Antibody substitutions against the SH3b domain of Listeria grayi p60

The target is the SH3b domain of the probable endopeptidase p60 from Listeria grayi.

Target sequence: KVEKSVSATWLNVRHAPDANEKILTSLKGRTVVKVESSEANGWNKISFDNGKTGYVNGKYLSDAK

Starting antibody Fv, numbered sequentially along each chain: VH: QVQLVQSGAEVKKPGSSVKVSCKASGGSFRDQYIHWVRQAPGQGLEWMGEIDPAKGDTDYNQRFKGRVTITADESTSTAYMELSSLRSEDTAVYYCAREPDDDEDSRGYIWGQGTLVTVSS VL: DIVMTQTPLSLSVTPGQPASISCRSSQSLLDPDVPIQLHWYLQKPGQSPQLLIYEASNRFSGVPDRFSGSGSGTDFTLKISRVEAEDVGVYYCMQALFLPLTFGQGTKLEIK

Computed backbone of the complex, before any changes:
């Protein structure tokens, strides 16, 4: 529901909210994503690229410019 | 395919400025970061800075201490690098390089042909 | 700044023989949230650098399969299984995880 921007040069998107889970794709820096939910462990469910969803580490999301 | 074409070689005097252009074709200009890298004769590669063409946001290598300014013009798909207060040590080939699209096959940087800038009295 | 150290700085190789170039970063480039941001470029004489290997181990489109990359963390290697005359030039590793982006010193490959 909140738009955020990727703050790493590239950011892995995973199918579940954990760094050991399968990587679906990667997003380059400054890509704008919609945050659908945030987990207590800091991972965020995002939607991107025309409705695709996945999880990223929220420490690499910042306010969209 | 993505191509970057740079402006021609320049000869400059110490203390002056140079502005090198980098015109992108192919792909979406606003979606791709543009980087500037230089190479002094016989030397390695040195990153100067980058720009997000859509927002105009820049990051610079602090080695240049504010002497470098990178800009972009979406209407012409052209990025610019201006280096001021030129010294003889700034003699180098200046390259622009473009970050890849989100396309998985284009993950590396695509480089322009280079622009020789010679600084001499 | 992250220092990228290449060894050797110069190679002289008989055609058909293998070559191996090492690149070491002063800090780990391993981050489970970020694909490995270590890339290899070849700069042929008189040309701009051209991408060979991205994200440590992936060959760029059109690059012959005699080129391969490996490594993670701080230690990365580019290998050429059988060197050909067209492989002459300077090879650079580059890290793109931390700003400023930094390059190794280059490895000049020549044919013996």
């Amino acid at each position: 529901k909140v738009e955020k921007s990727v703050s790493a040069t590239w950011l892995n998107v995973r199918h579940a909210p954990d760094a050991n889970e399968k990587i679906l794709t990667s997003l380059k820096g400054r890509t704008v994503v919609k945050v659908e939910s945030s987990e207590a462990n800091g991972w965020n469910k995002i939607s991107f690229d025309n409705g695709k969803t996945g999880y990223v580490n929220g420490k690499y999301l910042s306010d969209a410019k | 395919q993505v191509q970057l074409v740079q402006s021609g070689a320049e000869v400059k005097k110490p203390g002056s400025s140079v502005k090198v252009s980098c015109k992108a074709s192919g792909g979406s200009f606003r979606d791709q970061y543009i980087h500037w890298v230089r190479q002094a004769p016989g030397q390695g590669l040195e990153w100067m800075g980058e720009i997000d063409p859509a927002k105009g946001d820049t990051d610079y290598n602090q080695r240049f201490k504010g002497r470098v300014t990178i800009t972009a013009d979406e209407s012409t798909s052209t990025a610019y690098m201006e280096l001021s207060s030129l010294r003889s040590e700034d003699t180098a080939v200046y390259y622009c390089a473009r970050e890849p699209d989100d396309d998985e096959d284009s993950r590396g940087y695509i480089w322009g042909q280079g622009t020789l800038v010679t600084v001499s009295s | 700044d992250i220092v990228m150290t290449q060894t050797p700085l110069s190679l002289s190789v008989t055609p058909g023989q293998p070559a191996s170039i090492s690149c070491r970063s002063s800090q780990s480039l391993l981050d489970p949230d970020v694909p490995i941001q270590l890339h290899w470029y070849l700069q042929k004489p008189g040309q701009s650098p051209q991408l060979l290997i991205y994200e440590a181990s992936n060959r760029f489109s059109g690059v012959p399969d005699r080129f391969s990359g490996s490594g993670s963390g701080t230690d990365f290697t580019l290998k050429i299984s059988r060197v050909e005359a067209e492989d002459v030039g300077v090879y650079y590793c580059m890290q793109a995880l931390f700003l400023p982006l930094t390059f190794g010193q280059g490895t000049k490959l020549e044919i013996k």

All structures and effects on binding described here are computational predictions, not measurements.

Q: Is heavy-chain Gln32Asp/Lys55Glu/Asp57Gln/Arg107Trp expected to enhance or reduce affinity?

A: It is expected to reduce it, so the starting design remains the reference, the best design so far. There, heavy-chain Arg107 lies against target Trp10, heavy-chain Gln32 and Asp57 graze target Lys28 and Arg30 respectively, and heavy-chain Lys55 has no stable partner. The variant cannot be placed reliably on the target, and no single substitution can be blamed.

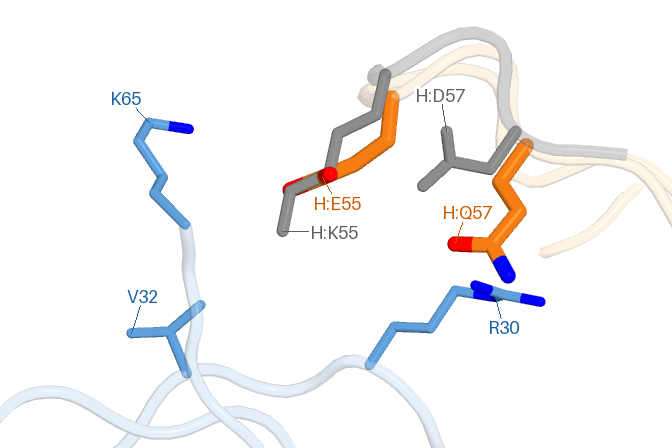
Heavy-chain Asp57Gln/Lys55Glu with target Arg30, Val32 and Lys65, showing old side chains in gray, new ones in orange and target residues in blue. Each close-up shows one of several predicted models, with close polar atoms joined by dashes; the description keeps to bonds found in a majority of the models.

Q: In your opinion, does light-chain Gln37Met/Leu97Phe push affinity up or down?

A: Neither direction, the prediction suggests, and the reference stays. Light-chain Met37 rests against target Trp10, which glutamine only brushed, and light-chain Phe97 hydrogen-bonds through its backbone to target Thr9. Light-chain Phe98 gains contact with target Ala8 and Tyr60, while a salt bridge to target Arg30 passes from heavy-chain Asp52 to Glu50. The added contacts bring no clear net benefit.

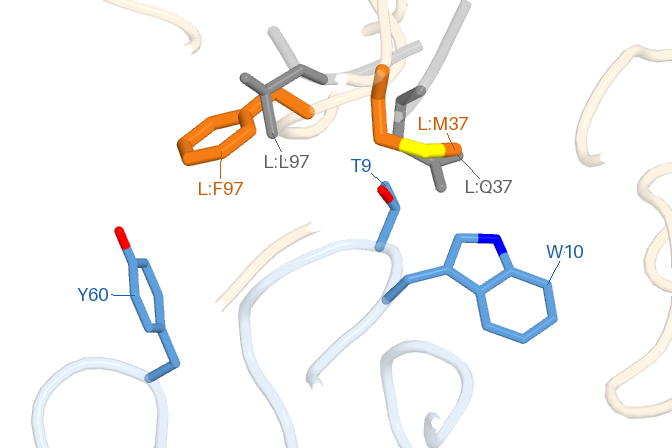
Light-chain Gln37Met/Leu97Phe with target Thr9, Trp10 and Tyr60.

Q: If the reference acquires heavy-chain Tyr33Trp/Lys55Glu/Pro100Tyr/Glu104Gln, which way does binding move?

A: Probably nowhere; predicted binding stays flat and nothing is carried forward. Heavy-chain Trp33 gives up the tyrosine's hydrogen bond and packing with target Arg30, and heavy-chain position 100 loses its backbone bond to target Lys28. The other substitutions make little or no contact. New backbone hydrogen bonds from heavy-chain Arg30 and Asp31 to target Arg30 may compensate, along with heavy-chain Asp101 settling against target Trp10.

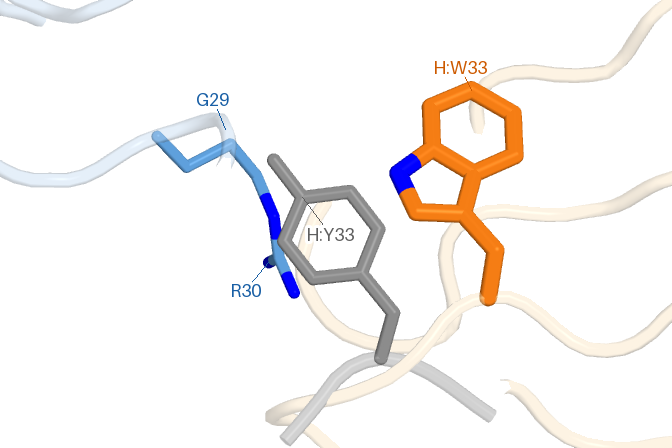
Heavy-chain Tyr33Trp with target Gly29 and Arg30.

Q: Can you tell me whether binding gets worse or better with heavy-chain Gln32Lys?

A: Worse, most likely, according to the prediction, so the reference stands. The glutamine only skims target Lys28, and the lysine variant has no dependable bound position. So faint a contact does not explain the loss, which may depend on how the surrounding loops sit in this design.

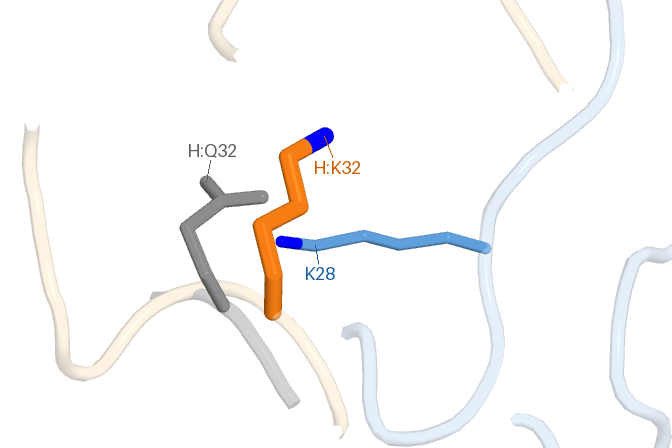
Heavy-chain Gln32Lys with target Lys28.

Q: Could you help me check whether the heavy-chain Asp57Arg variant is a better binder than the reference?

A: No, it is predicted to be a poorer binder and is set aside. Heavy-chain Asp57 lies just within reach of target Arg30, so replacing its negative charge with a bulky positive one plausibly causes repulsion. The modelled complex is too uncertain to confirm this.

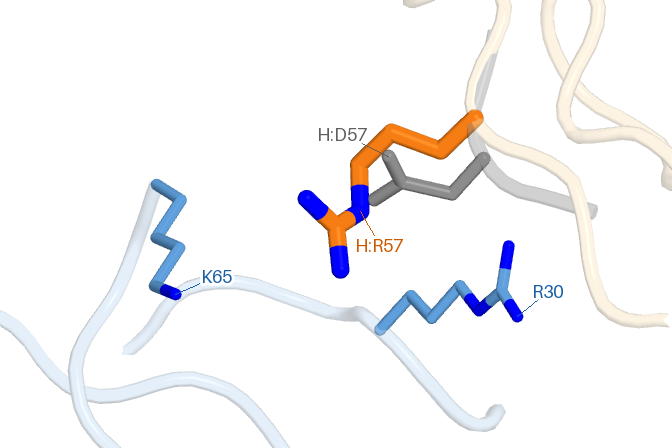
Heavy-chain Asp57Arg with target Arg30 and Lys65.

Q: Consider heavy-chain Asp102Tyr with light-chain Val34Thr. Does the pair raise, lower or preserve binding?

A: It lowers predicted binding, leaving the reference unchanged. Heavy-chain Asp102 lightly touches target Lys28 and Thr31, while light-chain Val34 sits loosely among target Ala8, Thr9, Trp10, Asn12 and Tyr60. Removing an acid near a lysine could hurt, as could putting a hydroxyl in a partly nonpolar patch. The variant yields no trustworthy arrangement, and the effects cannot be separated.

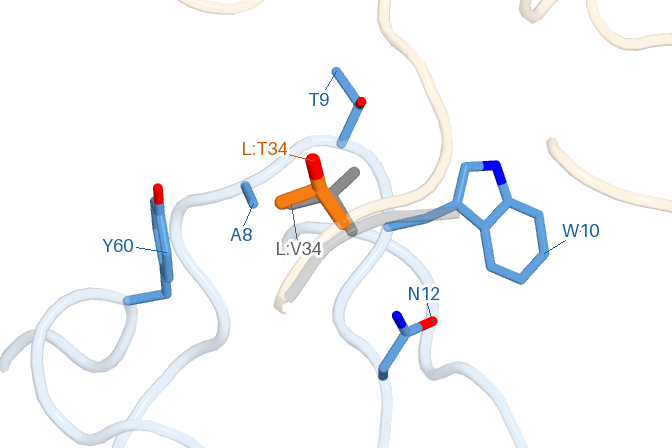
Light-chain Val34Thr with target Ala8, Thr9, Trp10, Asn12 and Tyr60.

Q: Is light-chain Asp31Leu expected to be affinity-enhancing or affinity-reducing?

A: It is expected to be reducing and is not kept. Light-chain Asp31 hydrogen-bonds to target Tyr60, something a leucine side chain cannot do. No convincing binding mode emerges for the variant, which suggests that this polar contact helps hold the first light-chain loop, CDR-L1, on the target.

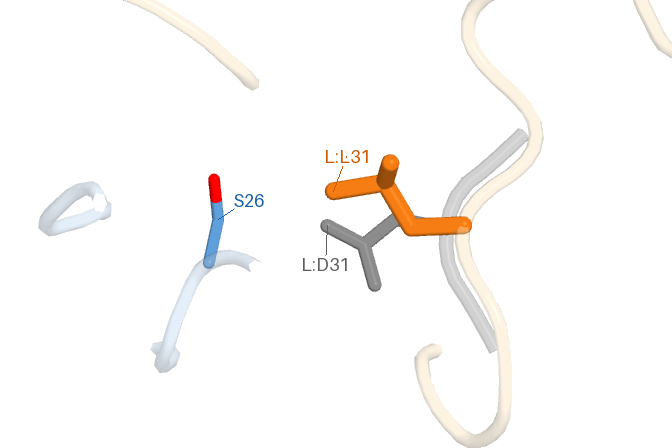
Light-chain Asp31Leu with target Ser26, the old binder laid onto the new pose.

Q: Would you say light-chain Leu97Phe alone pushes affinity up or down?

A: Up, as modelled, and this variant becomes the reference. The leucine, in CDR-L3, has no lasting contact with the target, and the phenylalanine only just reaches target Tyr60. That hardly explains the gain, though the larger, stiffer side chain may help shape the loop.

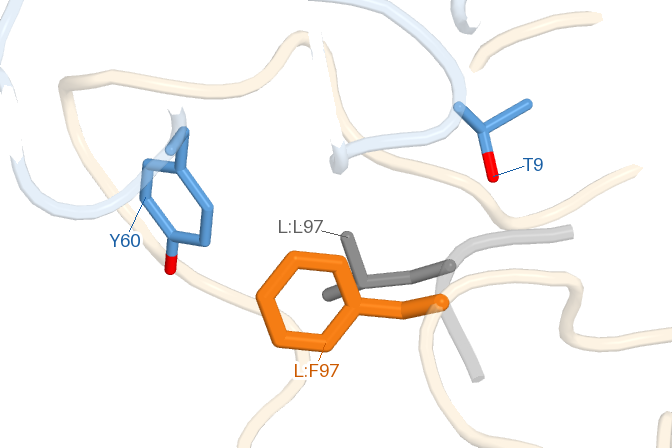
Light-chain Leu97Phe with target Thr9 and Tyr60.

Q: Suppose the reference acquires heavy-chain Gln32Tyr and light-chain Ala96Gln. Which direction does binding move?

A: Upward, by the prediction, and both join light-chain Phe97 in the new reference. Like their predecessors, heavy-chain Tyr32 merely brushes target Lys28 and light-chain Gln96 grazes target Thr9. Elsewhere, heavy-chain Glu99 gains packing and a salt bridge with target Lys28, while heavy-chain Lys55 leaves target Lys65. The benefit may therefore be indirect, and neither substitution can claim it alone.

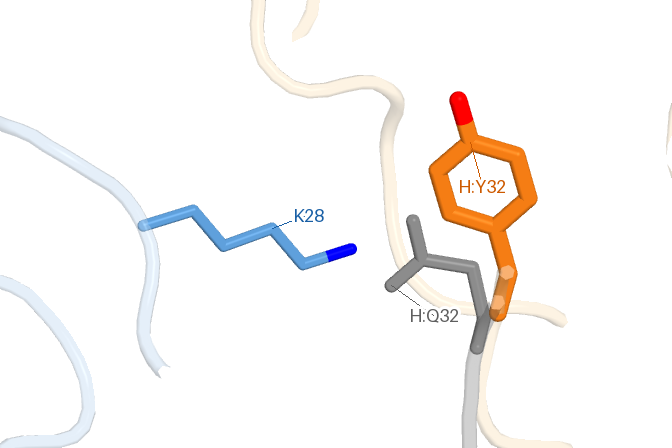
Heavy-chain Gln32Tyr with target Lys28.

Q: Does binding get worse or better with heavy-chain Glu99Tyr/Arg107Leu plus light-chain Asp31Phe/Asp33His?

A: Far worse, the prediction says, so the reference holds. Heavy-chain Glu99 forms salt bridges with target Lys28 and Arg30, and heavy-chain Arg107 leans on target Trp10. Light-chain Asp31 hydrogen-bonds to target Tyr60, while light-chain Asp33 bonds to target Asn12 and Asn57 and pairs with target Lys59. The variant finds no credible fit, perhaps because it removes several acids facing a positively charged surface.

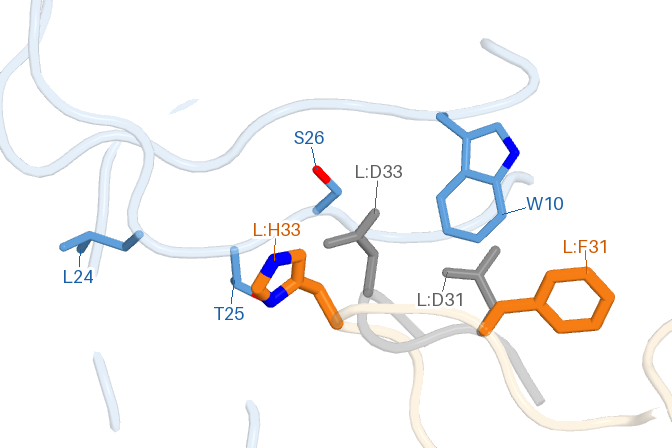
Light-chain Asp33His/Asp31Phe with target Trp10, Leu24, Thr25 and Ser26, the old binder laid onto the new pose.

Q: Please help me check: does heavy-chain Lys55Ser/Glu104Asp with light-chain Gln37Ser/Phe97Leu make a better binder than the reference?

A: No, it is computed to be a much poorer one and is dropped. In the reference, heavy-chain Glu104 hydrogen-bonds to target Thr25, light-chain Gln37 skims target Thr9 and Trp10, and the other substituted residues lack stable partners. The variant's placement is too uncertain to interpret. Undoing the helpful light-chain Leu97Phe probably contributes, but its share is unknown.

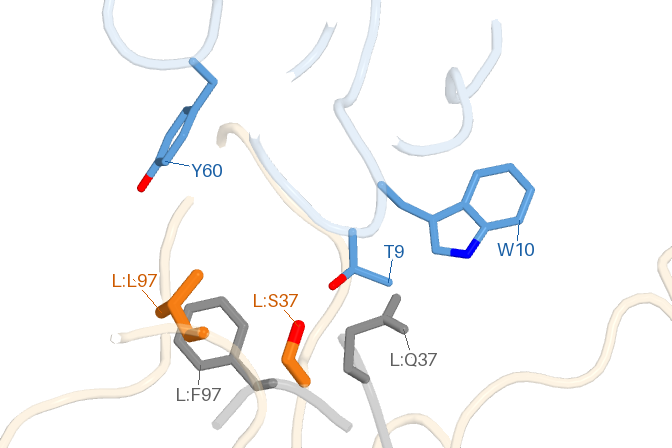
Light-chain Gln37Ser/Phe97Leu with target Thr9, Trp10 and Tyr60.

Q: Consider heavy-chain Glu104Asp with light-chain Val34Leu. Is binding raised, lowered or preserved?

A: It is predicted to be preserved, and the reference stays. Light-chain Leu34 keeps the valine's contact with target Tyr60, reaches target Leu11 and adds a backbone bond to target Asn12. Light-chain Gln37 and Gln96 also gain hydrogen bonds to target Thr9. However, the shorter heavy-chain Asp104 loses target Thr25, and heavy-chain Pro100 loses its backbone bond to target Lys28, so gains and losses may cancel.

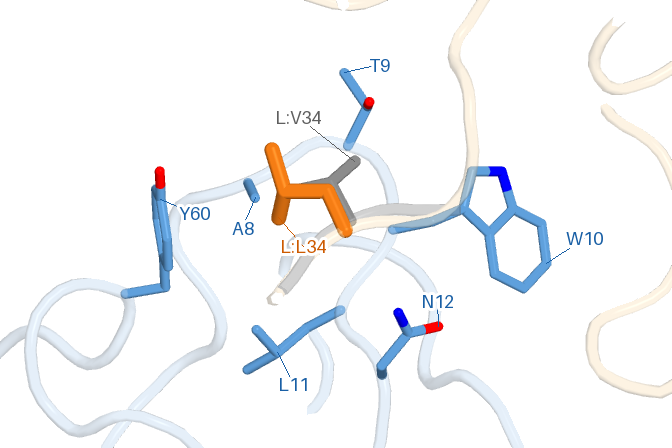
Light-chain Val34Leu with target residues including Leu11, Asn12 and Tyr60.

Q: Is heavy-chain Tyr32Gln/Tyr33Lys with light-chain Val34Pro/Gln96Ala expected to enhance or reduce affinity?

A: It is expected to reduce it sharply and is not adopted. The antibody shifts, and heavy-chain Glu99 loses its salt bridges to target Lys28 and Arg30, though heavy-chain Asp59 picks up the latter. Heavy-chain position 33 trades packing against target Arg30 for a hydrogen bond to the backbone of target Gly29. Light-chain Pro34 contacts target Ala8 and Tyr60, and the light-chain Ala96 backbone bonds to target Thr9. Losing the ring at heavy-chain 33 or constraining CDR-L1 with proline could be costly, but neither change is isolated.

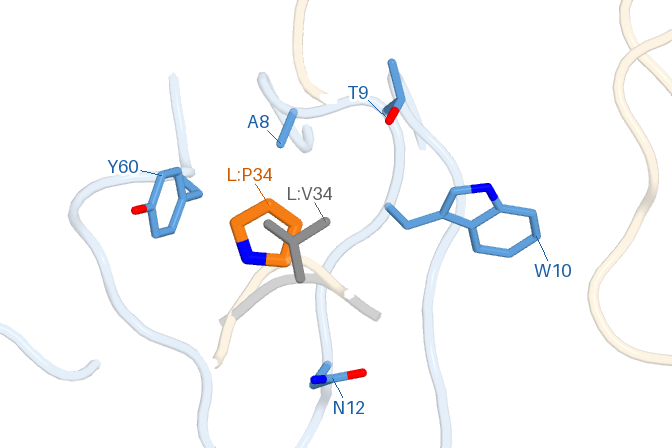
Light-chain Val34Pro with target Ala8, Thr9, Trp10, Asn12 and Tyr60.

Q: In your view, does heavy-chain Tyr32Lys with light-chain Val34Leu/Gln37Met/Gln96Ala push affinity up or down?

A: Up, in the prediction, and all four enter the new reference. Light-chain Leu34 retains contact with target Tyr60, light-chain Met37 settles against target Trp10, and the light-chain Ala96 backbone bonds to target Thr9. The antibody again shifts and loses the heavy-chain Glu99 salt bridges. Heavy-chain Asp31 and Tyr33 gain hydrogen bonds to target Lys28 and Gly29 respectively, and heavy-chain Asp57 meets target Arg30.

Nonpolar packing against the target's aromatic rings may help, although no substitution earns sole credit. Heavy-chain Lys32, which only grazes target Lys28, is unfavorable alone in the starting design yet tolerated here, so context appears to matter.

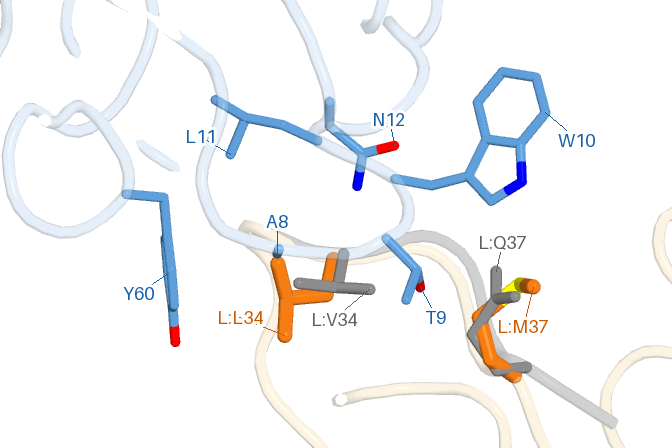
Light-chain Val34Leu/Gln37Met with target residues including Thr9, Trp10, Leu11 and Tyr60.

Q: If the reference acquires heavy-chain Glu99Val, where does binding go?

A: Downward, most likely, as modelled, and the reference is retained. Heavy-chain Glu99 now hydrogen-bonds to target Trp10, whereas the short, nonpolar valine has no consistent partner. Heavy-chain Arg107 also loses target Trp10 and Ser26, and heavy-chain Asp105 and Ser106 move against that tryptophan instead. The glutamate may thus help organize CDR-H3 as well as touch the target.

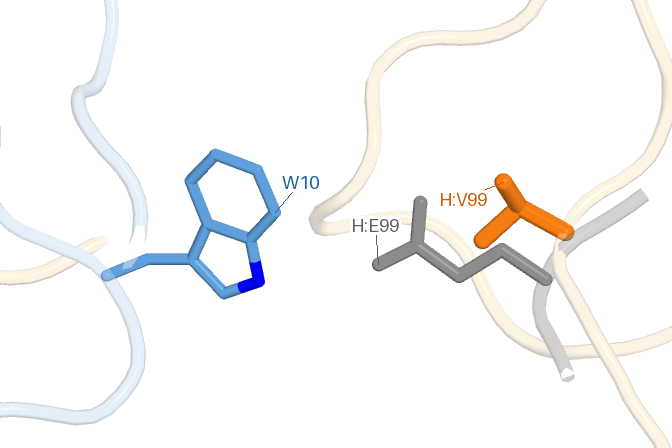
Heavy-chain Glu99Val with target Trp10.

Q: Can you tell me whether light-chain Leu34Gln/Phe97Thr makes binding worse or better?

A: Predicted binding is much worse, and the pair is discarded. Light-chain Gln34 contacts target Ala8 instead of Tyr60. Light-chain Thr97 still bonds to target Thr9 but lacks the phenylalanine's backbone-to-backbone pairing. Heavy-chain Asp31, Asp57 and Arg107 lose contacts with target Lys28, Arg30 and Ser26 respectively, while new ones form, including a salt bridge from heavy-chain Glu50 to target Lys28. Making both hydrophobic positions polar plausibly unsettles the light-chain fit.

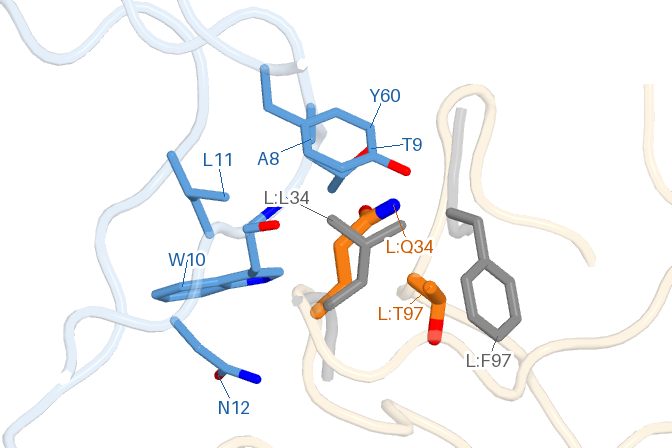
Light-chain Leu34Gln/Phe97Thr with target residues including Ala8, Thr9 and Tyr60.

The best design overall differs from the start by heavy-chain Gln32Lys and light-chain Val34Leu/Gln37Met/Leu97Phe. It is predicted to bind far better than the start, with moderate confidence in the modelled interface.

Final sequence: VH: QVQLVQSGAEVKKPGSSVKVSCKASGGSFRDKYIHWVRQAPGQGLEWMGEIDPAKGDTDYNQRFKGRVTITADESTSTAYMELSSLRSEDTAVYYCAREPDDDEDSRGYIWGQGTLVTVSS VL: DIVMTQTPLSLSVTPGQPASISCRSSQSLLDPDLPIMLHWYLQKPGQSPQLLIYEASNRFSGVPDRFSGSGSGTDFTLKISRVEAEDVGVYYCMQAFFLPLTFGQGTKLEIK

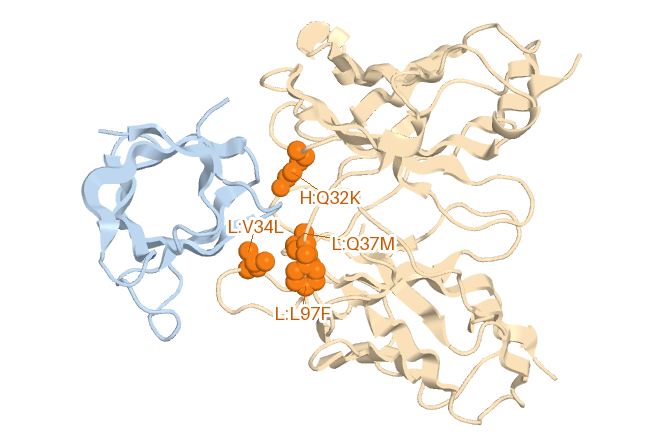
The whole final complex, with the target in pale blue, the binder in pale orange and side chains that differ from the start as orange spheres.

The predictions favor a light chain that combines acids with nonpolar packing. Light-chain Asp31 and Asp33 engage target Lys59 and Tyr60, with the latter aspartate also bonding to target Asn12 and Asn57, and light-chain Pro32 and Pro35 flank it along target Asn12. Leucine at light-chain 34 and methionine at 37 suit target Tyr60 and Trp10. Phenylalanine at light-chain 97 is the only individually demonstrated predicted gain, although its final contacts with target Thr9 run through its backbone.

On the heavy chain, the predictions favor aromatic Tyr33 and acidic Asp57 and Asp59 around target Arg30, with the long, charged heavy-chain Glu99 and Arg107 at target Trp10. They disfavor arginine at heavy-chain 57 and hydrophobic replacements for light-chain Asp31 or heavy-chain Glu99. On the weaker evidence of combined substitutions, they also argue against polar residues or proline at light-chain 34 and against giving up the ring at light-chain 97.